# Fitting an antibody to HK97-gp10

How does a protein grip a surface that is both charged and greasy? The site considered here, on the bacteriophage tail component HK97-gp10, sets arginine and lysines beside a stretch of mostly nonpolar residues. Even the basic side chains have a double nature, with a positive tip on a hydrocarbon stem. The binder is an antibody Fv, made of a heavy and a light variable domain.

Target sequence: MTDCAKVFETALAAGNAALEAAKPTPMTVVGGGERYFVSEGACGFAWVAFKGNTKFGRWAKKVGVARAAYPTGMQYWVSQGGQSVDRKEAFARAFAAVLNSNGIEAYANYRMD

Starting design: VH: EVKLHQSGAELVNPGASVKISCKAPGYDFTSDFIEWVKQRPGHGLEWIGEIDTENGDTNYNEKFKDKATFTADTSSNTAYMQLSSLTSDDSAVYYCAKGPDRYWGQGTTVTVSS VL: DIELTQSPSSMYASLGERVTITCKASQDVVGLLNWFQQKPGKSPKTLIYHANKLADGVPSRFSGSGSGQDYSLIISSLEFEDMGIYYCLQGFIDPLTFGGGTKLELK

This is the structural model for those sequences.
Amino acid sequence: MTDCAKVFETALAAGNAALEAAKPTPMTVVGGGERYFVSEGACGFAWVAFKGNTKFGRWAKKVGVARAAYPTGMQYWVSQGGQSVDRKEAFARAFAAVLNSNGIEAYANYRMD
Amino acid sequence: EVKLHQSGAELVNPGASVKISCKAPGYDFTSDFIEWVKQRPGHGLEWIGEIDTENGDTNYNEKFKDKATFTADTSSNTAYMQLSSLTSDDSAVYYCAKGPDRYWGQGTTVTVSS
Amino acid sequence: DIELTQSPSSMYASLGERVTITCKASQDVVGLLNWFQQKPGKSPKTLIYHANKLADGVPSRFSGSGSGQDYSLIISSLEFEDMGIYYCLQGFIDPLTFGGGTKLELK
Repeated sequence: MTDCAKVFETALAAGNAALEAAKPTPMTVVGGGERYFVSEGACGFAWVAFKGNTKFGRWAKKVGVARAAYPTGMQYWVSQGGQSVDRKEAFARAFAAVLNSNGIEAYANYRMD
Repeated sequence: EVKLHQSGAELVNPGASVKISCKAPGYDFTSDFIEWVKQRPGHGLEWIGEIDTENGDTNYNEKFKDKATFTADTSSNTAYMQLSSLTSDDSAVYYCAKGPDRYWGQGTTVTVSS
Repeated sequence: DIELTQSPSSMYASLGERVTITCKASQDVVGLLNWFQQKPGKSPKTLIYHANKLADGVPSRFSGSGSGQDYSLIISSLEFEDMGIYYCLQGFIDPLTFGGGTKLELK
């Protein structure tokens, strides 16, 4: 569907803009008697969940931008933002917001590594 | 090594129909779409359309919507493409593929006689 | 429809050479670009999917790069079995479309 592709493209643009604007919480890690400054903050993962039995869900499965979730649904996994969970979460939230504004029920998720 | 298995070559008269089968391994038939592709000698590849083997939904390239009809039979793990009202322009090799990034069938040559 | 323009249309290369084939899309395909190889009389074989992911069983000398409208297939060190025709395919917007092909021949 051309409309689904346009929504996805808009969501990617919004996600990338939020990722670039993000300001991760820096951290200091102590190991082996040394202190290490990690400007990008904690490592982690983020993804956007949505239903698979909708026009958008079927489109996302077809083109391969999302993977199936157990037991149901689809997930778009954020590959952008390096290792930074803060940047990935910012991407996921902005991405999901675009989907929701287009009538596609979606949820941003993240998990620290 | 793991390939889709298509039905054999067809020699058919103009105006007739032909039905090409594409059998997938049974363990994964419904997990992906089956794509159908046309290749003519000296011409590139053309996407005919696809079928979602999970629910039977189809999506056709507008160029082929009055030419091709897709079906799937989950009990036999087989997808089908029927080509109707055949002309010489339909003479080609037809491929099925399970996700264009994974597996292709061996191709089925259709020849429309004069 | 999205047009994919491959360059070059044909080329000669020596064993061990680095080979680069390009594919330019008429609009952004957001990394949903695949590369496959076809030898005469044989079915296509997928090499790279989603711009840069190596398909199962494909030698590591193959790699892909690019984003937006501009994509490349790279063979780091050409081997004899790499002769054939290479195609790009965009999977983003229907109808799915193919590049015109790049014929790779041994010098």

All structures and binding changes described here are computed predictions, not laboratory observations. Binder residues carry H: for the heavy chain or L: for the light chain, and target residues have no prefix. Numbering runs sequentially along each chain and follows no antibody scheme.

In the starting model, H:E50 and L:D94 form salt bridges with K62, H:D52 and H:E54 with K61, and H:D57 with R58. H:F33 lies against K61 and K62. In the light chain, L:V30 meets L12, L:L32 covers V63 and V65, L:H50 rests on G64, and L:F92 touches A5 and W59. L:D28 sits near E9, which shares its negative charge.

Each step edits the template, meaning the best design so far, and is compared with it.

## Step 1: H:G99P/L:F92L

Is the H:G99P/L:F92L variant predicted to be a weaker or stronger partner for the target?

Result: Stronger, it appears, and it becomes the template. In CDR-H3, the glycine has no lasting target contact, whereas proline rests against K62. In CDR-L3, leucine keeps the contact with A5 and trades W59 for E9.

Nearby, L:D28 is no longer close to E9. R58 gains a backbone hydrogen bond with H:S31 and loses its salt bridge with H:D57, pairing instead with H:E54, which leaves K61. Added packing and reduced repulsion could both help, but neither edit can be credited alone.

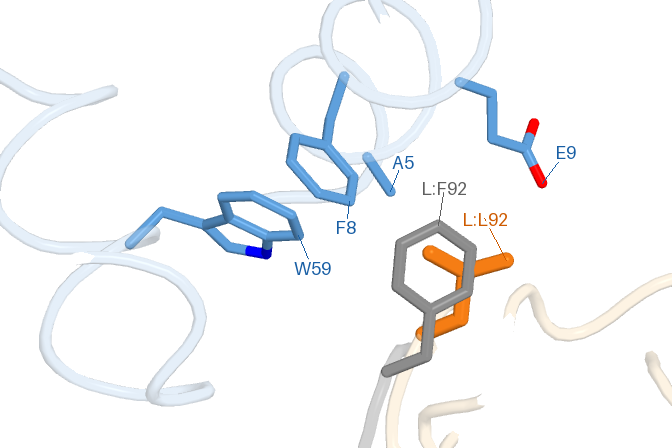
L:F92L beside target A5, F8, E9 and W59, with the old side chain in gray, the new one in orange and target residues in blue. Throughout, dashed lines are the polar contacts of just the one model drawn; a bond that most other predictions lack is treated as absent in the text.

## Step 2: H:F33I

What's the computed binding verdict on H:F33I?

Result: Unfavorable, with weaker binding predicted, so the template stands. This CDR-H1 phenylalanine lies against M1, R58 and K62 in the template. Isoleucine may be a poor substitute for its broad ring, but the variant cannot be placed reliably on the target, which leaves that explanation uncertain.

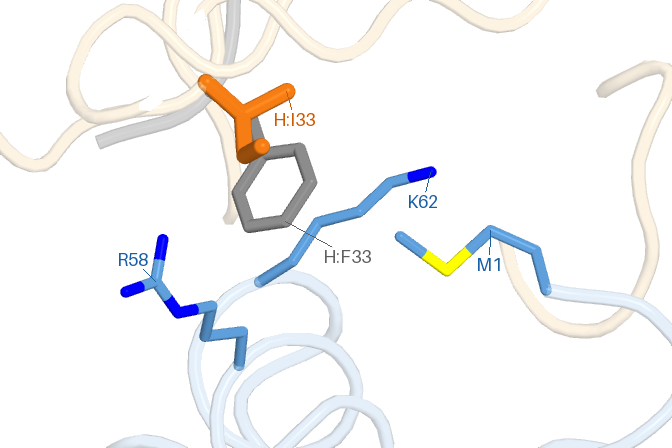
H:F33I with target M1, R58 and K62.

## Step 3: H:S31D

Is the H:S31D variant expected to bind the target less well than the template?

Result: No, it is expected to bind better, and the edit is carried forward. The CDR-H1 serine makes hydrogen bonds with R58 and K61, and aspartate replaces them with a salt bridge to R58. H:E54 gives up its own bridge to that arginine, while H:F33 gains contact with K61. A negative charge seems well placed here, at the basic end of the target helix.

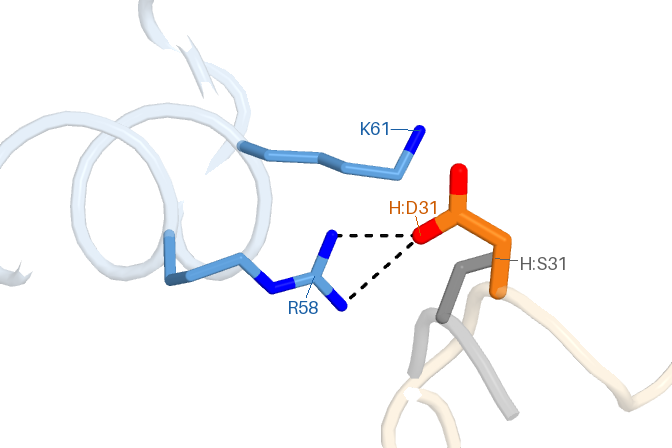
H:S31D with target R58 and K61.

## Step 4: H:P99G/L:L92F

Does H:P99G/L:L92F, which restores the starting residues at these positions, leave the target more firmly bound in the model?

Result: No, less firmly, and the template is kept. Glycine loses the proline's contact with K62. Phenylalanine touches A5 and W59, as the template's leucine does, but misses E9, and L:D28 again comes near that like charge. H:D31 gains a backbone hydrogen bond with K61 but loses its bridge to R58, while H:F33 parts from K61 and H:E54 from R58. The pair appears to influence the fit well beyond its own positions.

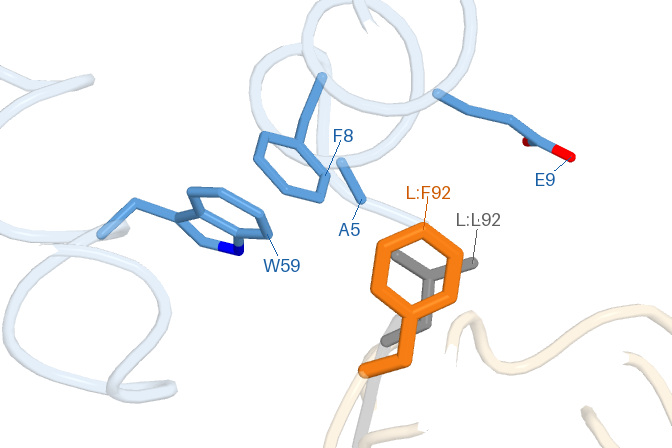
L:L92F with target A5, F8, E9 and W59.

## Step 5: H:D101K

Does H:D101K make a weaker or stronger predicted partner for the target?

Result: Stronger, it appears, and the edit joins the template. Neither aspartate nor lysine at this CDR-H3 position keeps a contact with the target, so the contacts do not explain the gain. An indirect effect on the loop is possible.

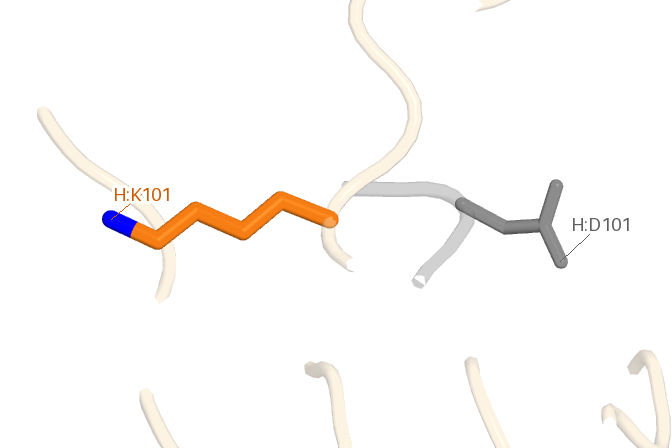
H:D101K, with no target residue close enough to be drawn.

## Step 6: H:E54G

What's the modelled binding verdict on H:E54G?

Result: Unfavorable, with weaker binding expected, and the edit is dropped. The CDR-H2 glutamate lies along R58, which glycine only grazes. H:F33 also loses K61 and L:D94 loses its bridge to K62, although H:D31 gains a backbone hydrogen bond with K61. Since the glutamate makes no salt bridge in this template, its value may lie in the surface it offers the arginine, or in keeping the loop less flexible than glycine does.

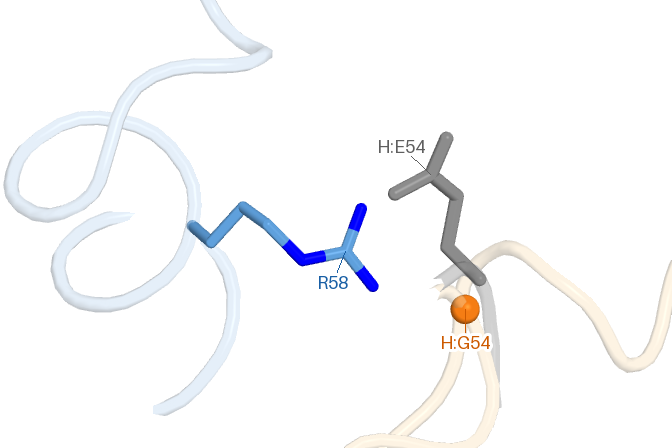
H:E54G with target R58.

## Step 7: H:D31A

Is the H:D31A variant predicted to bind less well than the template?

Result: Yes, less well, so aspartate stays. It pairs with R58 and leans on K61, whereas alanine offers only a backbone hydrogen bond with K61. The contact between H:F33 and K61 goes too. Aspartate thus outperforms both serine and alanine, which suggests that its charge is what matters.

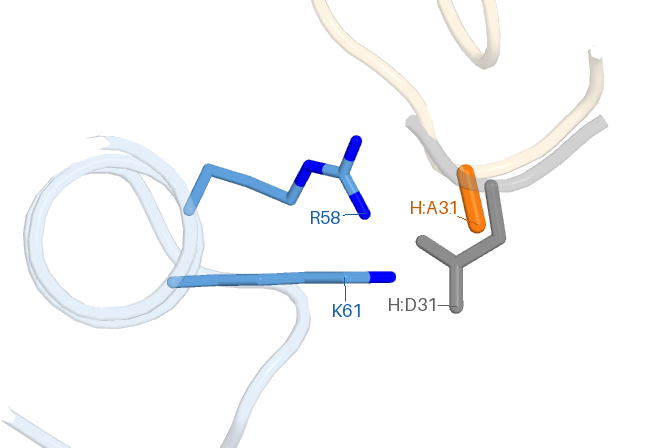
H:D31A with target R58 and K61.

## Step 8: H:P99G/L:L92F

With H:K101 now in the template, is H:P99G/L:L92F expected to hold the target more firmly?

Result: No, far less firmly, and the template is unchanged. Glycine again loses contact with K62, H:D31 loses its bridge to R58, and H:P100 comes away from V63. This time phenylalanine touches A5, E9 and W59 just as leucine does. That hints at a role for the rigid proline in shaping CDR-H3, though the paired edits cannot establish it.

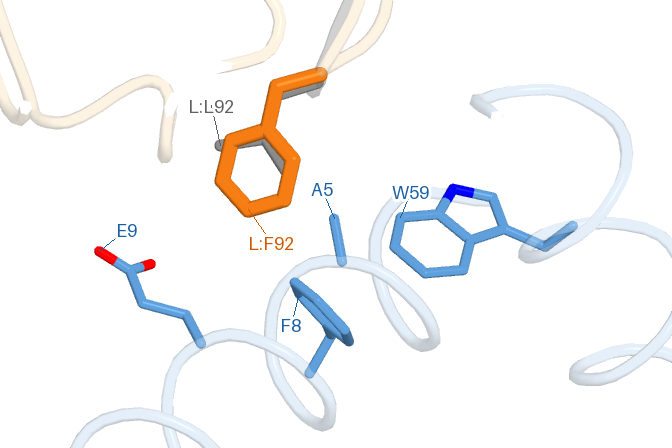
L:L92F with target A5, F8, E9 and W59.

## Step 9: L:D94E

In the model, is the L:D94E variant a weaker or stronger partner?

Result: Apparently neither, so the template keeps aspartate. Either acid at this CDR-L3 position forms a salt bridge with K62. The flexible lysine can presumably accommodate the extra methylene of glutamate.

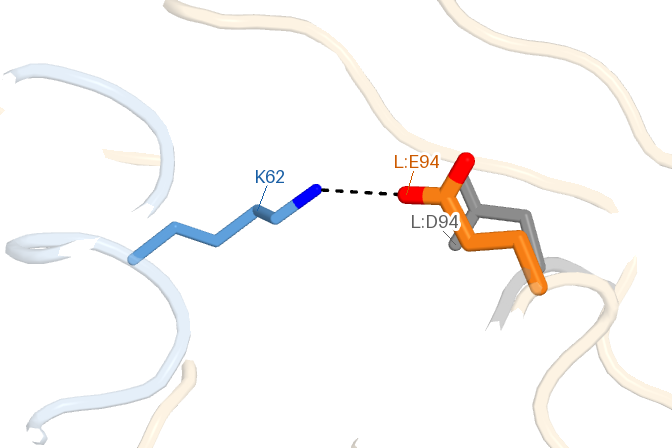
L:D94E with target K62.

## Step 10: L:V30L

What's the predicted binding verdict on L:V30L?

Result: Indifferent, with no real change, and valine stays. In CDR-L1, valine touches L12, while the longer leucine also reaches F8 and E9. However, L:L92 loses E9, L:D94 loses its bridge to K62, and L:D28 ends up near the negative charge of E9. The gains and losses may cancel.

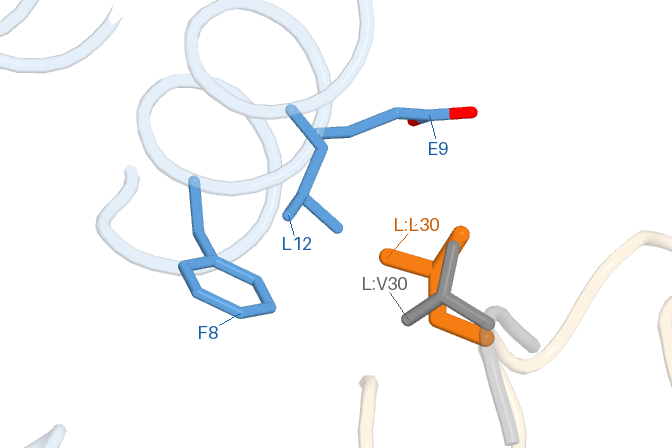
L:V30L with target F8, E9 and L12.

## Step 11: H:P100S/L:D28E

Is the H:P100S/L:D28E variant computed to bind less well than the template?

Result: Yes, far less well, and neither edit is kept. The CDR-H3 proline covers V63 and G64, whereas serine sits against K62. In CDR-L1, either acid only brushes E9.

R58 loses its bridge with H:D31, gaining one with H:E54 and a backbone hydrogen bond with H:T30. H:F33 parts from K61, and L:L92 from W59. Removing a rigid, nonpolar cover from the helix end is a plausible cause, but the light-chain edit may contribute.

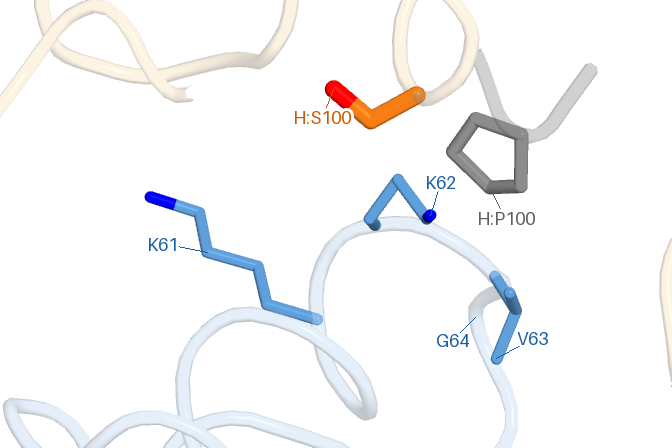
H:P100S with target K61, K62, V63 and G64.

## Step 12: H:G56D

Does H:G56D leave the target more firmly bound in the prediction?

Result: No, about as firmly, and the template stands. Neither residue at this CDR-H2 position makes a lasting target contact. Extra negative charge seems to bring little when it has no partner.

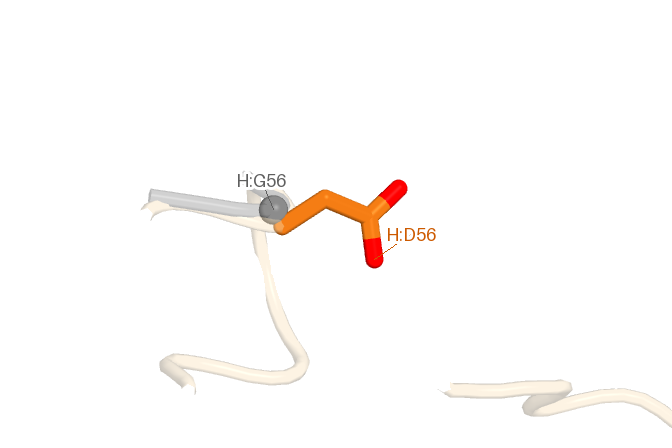
H:G56D, with no target residue near enough to show.

## Step 13: L:N52S

Is the L:N52S variant expected to be a weaker or stronger partner?

Result: Apparently neither, so asparagine remains. The edit exchanges small polar side chains in CDR-L2, and neither engages the target steadily, which fits the neutral outcome.

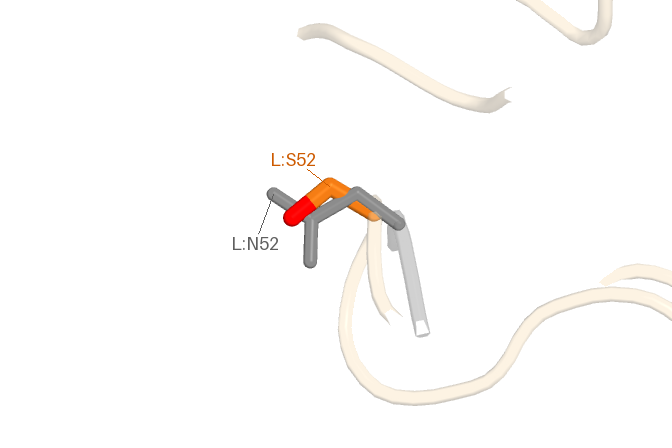
L:N52S, with no target residue near enough to show.

## Step 14: H:F33I

What's the computed verdict on H:F33I in a template that now carries H:D31 and H:K101?

Result: Unfavorable, with much weaker binding predicted, so phenylalanine stays. Its ring spans R58, K61 and K62, while isoleucine reaches only K62. H:P100 loses V63, H:E54 exchanges packing against R58 for a salt bridge, and H:D31 gains a backbone hydrogen bond with K61. These polar gains apparently cannot replace a flat aromatic face, which suits both the stems and the positive tips of basic side chains.

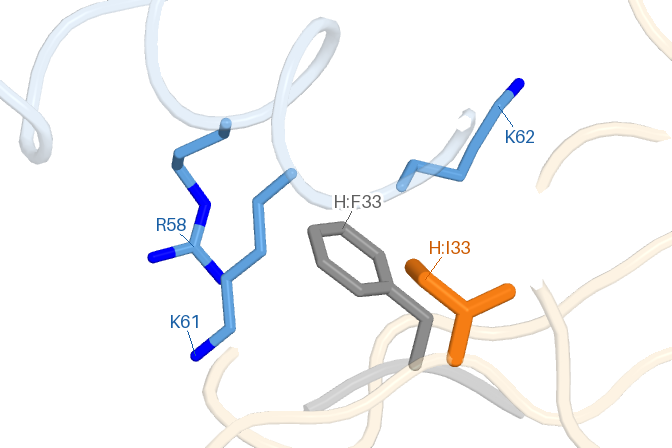
H:F33I with target R58, K61 and K62.

## Step 15: H:F33Y

Does the modelled H:F33Y variant bind less well than the template?

Result: Yes, far less well, and the edit is dropped. Tyrosine keeps R58 and K62 but loses K61, which instead forms a backbone hydrogen bond with H:D31. The bridge from L:D94 to K62 also disappears. These modest shifts do not fully explain so large a loss. The added hydroxyl may lack room, or be costly to remove from water.

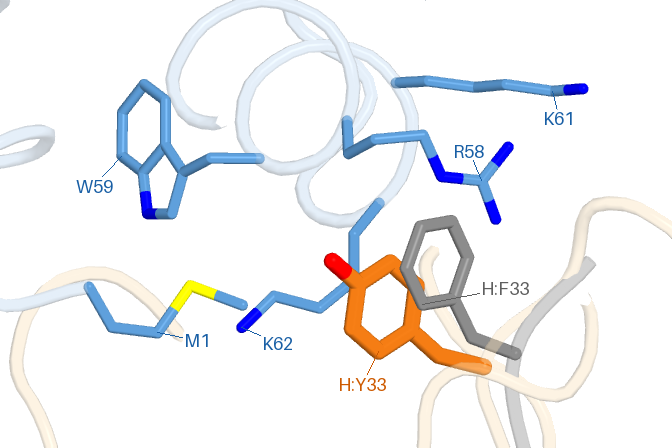
H:F33Y with target M1, R58, W59, K61 and K62.

## Step 16: H:F33W/H:N55D

Is H:F33W/H:N55D predicted to hold the target more firmly than the template does?

Result: No, far less firmly, and both edits are set aside. Tryptophan keeps K62 but loses R58 and K61. In CDR-H2, asparagine skims R58, while aspartate finds no stable contact despite its complementary charge. L:D94 also loses its bridge to K62. A poor fit of the larger ring would agree with the other replacements of H:F33, although its effect is not isolated here.

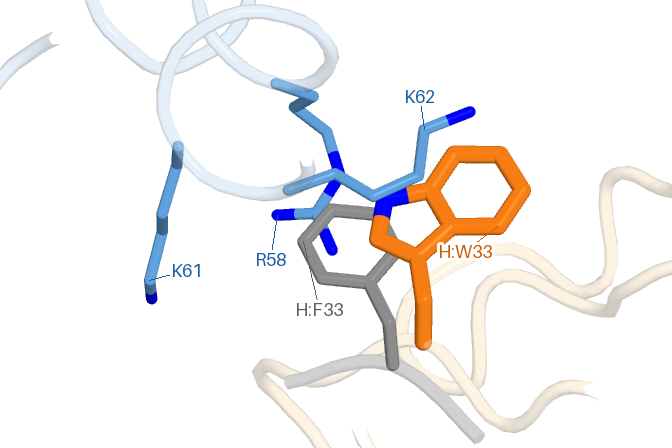
H:F33W with target R58, K61 and K62.

## Step 17: H:E50Q

What's the predicted binding verdict on H:E50Q?

Result: Indifferent, with no real change, so glutamate is retained. Both side chains lie against K62 from CDR-H2, and glutamine replaces the salt bridge with a hydrogen bond. A neutral polar group of similar shape seems sufficient, perhaps because L:D94 still supplies a countercharge.

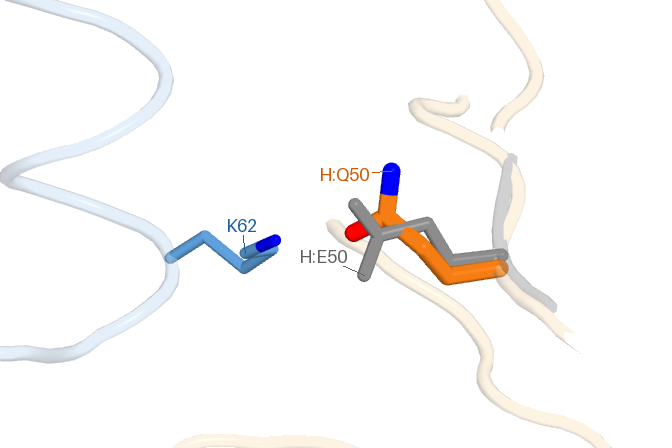
H:E50Q with target K62.

## Step 18: L:D94L

Is the L:D94L variant expected to bind less well than the template?

Result: No, about as well, and the template is kept. Leucine gives up the salt bridge to K62 and makes no lasting contact in its place. The bridge may earn little more than it costs to pull the charges away from water, particularly with H:E50 still paired to that lysine.

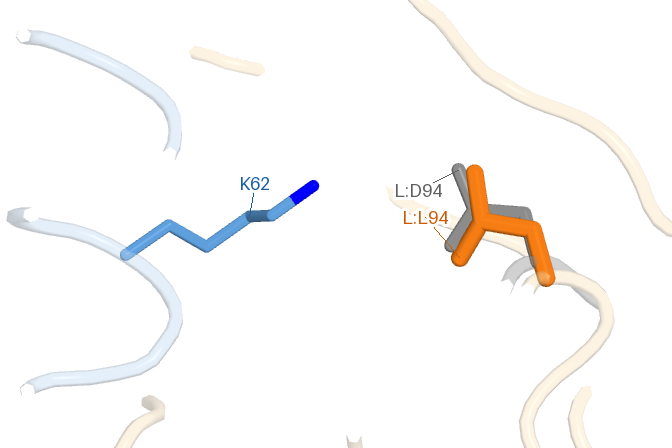
L:D94L with target K62.

## The resulting design

The best design overall is the template formed in step 5, which carries H:S31D/H:G99P/H:D101K/L:F92L. It is predicted to bind far better than the starting design, and its interface is modelled with confidence.

Final design: VH: EVKLHQSGAELVNPGASVKISCKAPGYDFTDDFIEWVKQRPGHGLEWIGEIDTENGDTNYNEKFKDKATFTADTSSNTAYMQLSSLTSDDSAVYYCAKPPKRYWGQGTTVTVSS VL: DIELTQSPSSMYASLGERVTITCKASQDVVGLLNWFQQKPGKSPKTLIYHANKLADGVPSRFSGSGSGQDYSLIISSLEFEDMGIYYCLQGLIDPLTFGGGTKLELK

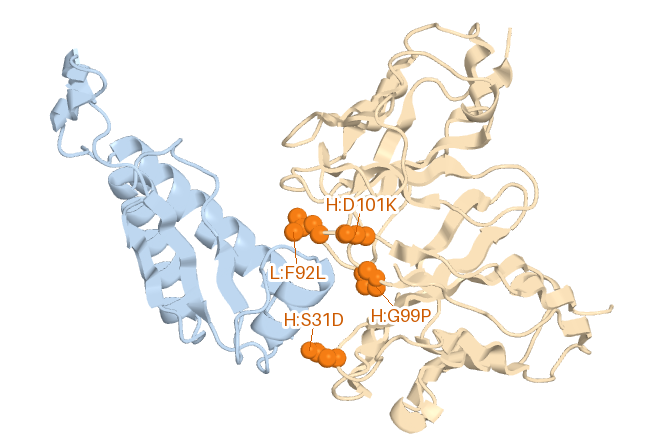
The whole final complex, with the target in pale blue, the binder in pale orange and the side chains that differ from the start as orange spheres.

## What does this target want from a binder?

At the basic cluster of R58, K61 and K62, the predictions favor close packing supported by well-placed acids. Phenylalanine at H:33 spans the cluster, aspartate at H:31 pairs with R58, and glutamate at H:54 lies along the same arginine. H:D52 also bridges to R58 in the final model, though no step tests it. Charge appears less critical around K62, where either H:E50 or L:D94 can be made neutral with little effect. Neutralizing both is untested.

At the helix end and the neighboring nonpolar surface, the predictions favor prolines at H:99 and H:100 together with leucine at L:92, although the evidence for each comes from paired edits. L:30 accepts valine or leucine against L12, while the untested L:L32 and L:H50 cover V63 through V65. Lysine is preferred to aspartate at H:101, for reasons the contacts do not reveal.

The predictions argue against replacing H:F33, even with the closely related tyrosine, against trimming H:D31 or H:E54, and against the combinations that remove a CDR-H3 proline. They also caution against judging an edit by contacts alone, since a side chain can touch more of the target, or give up a salt bridge, with no real change in predicted binding.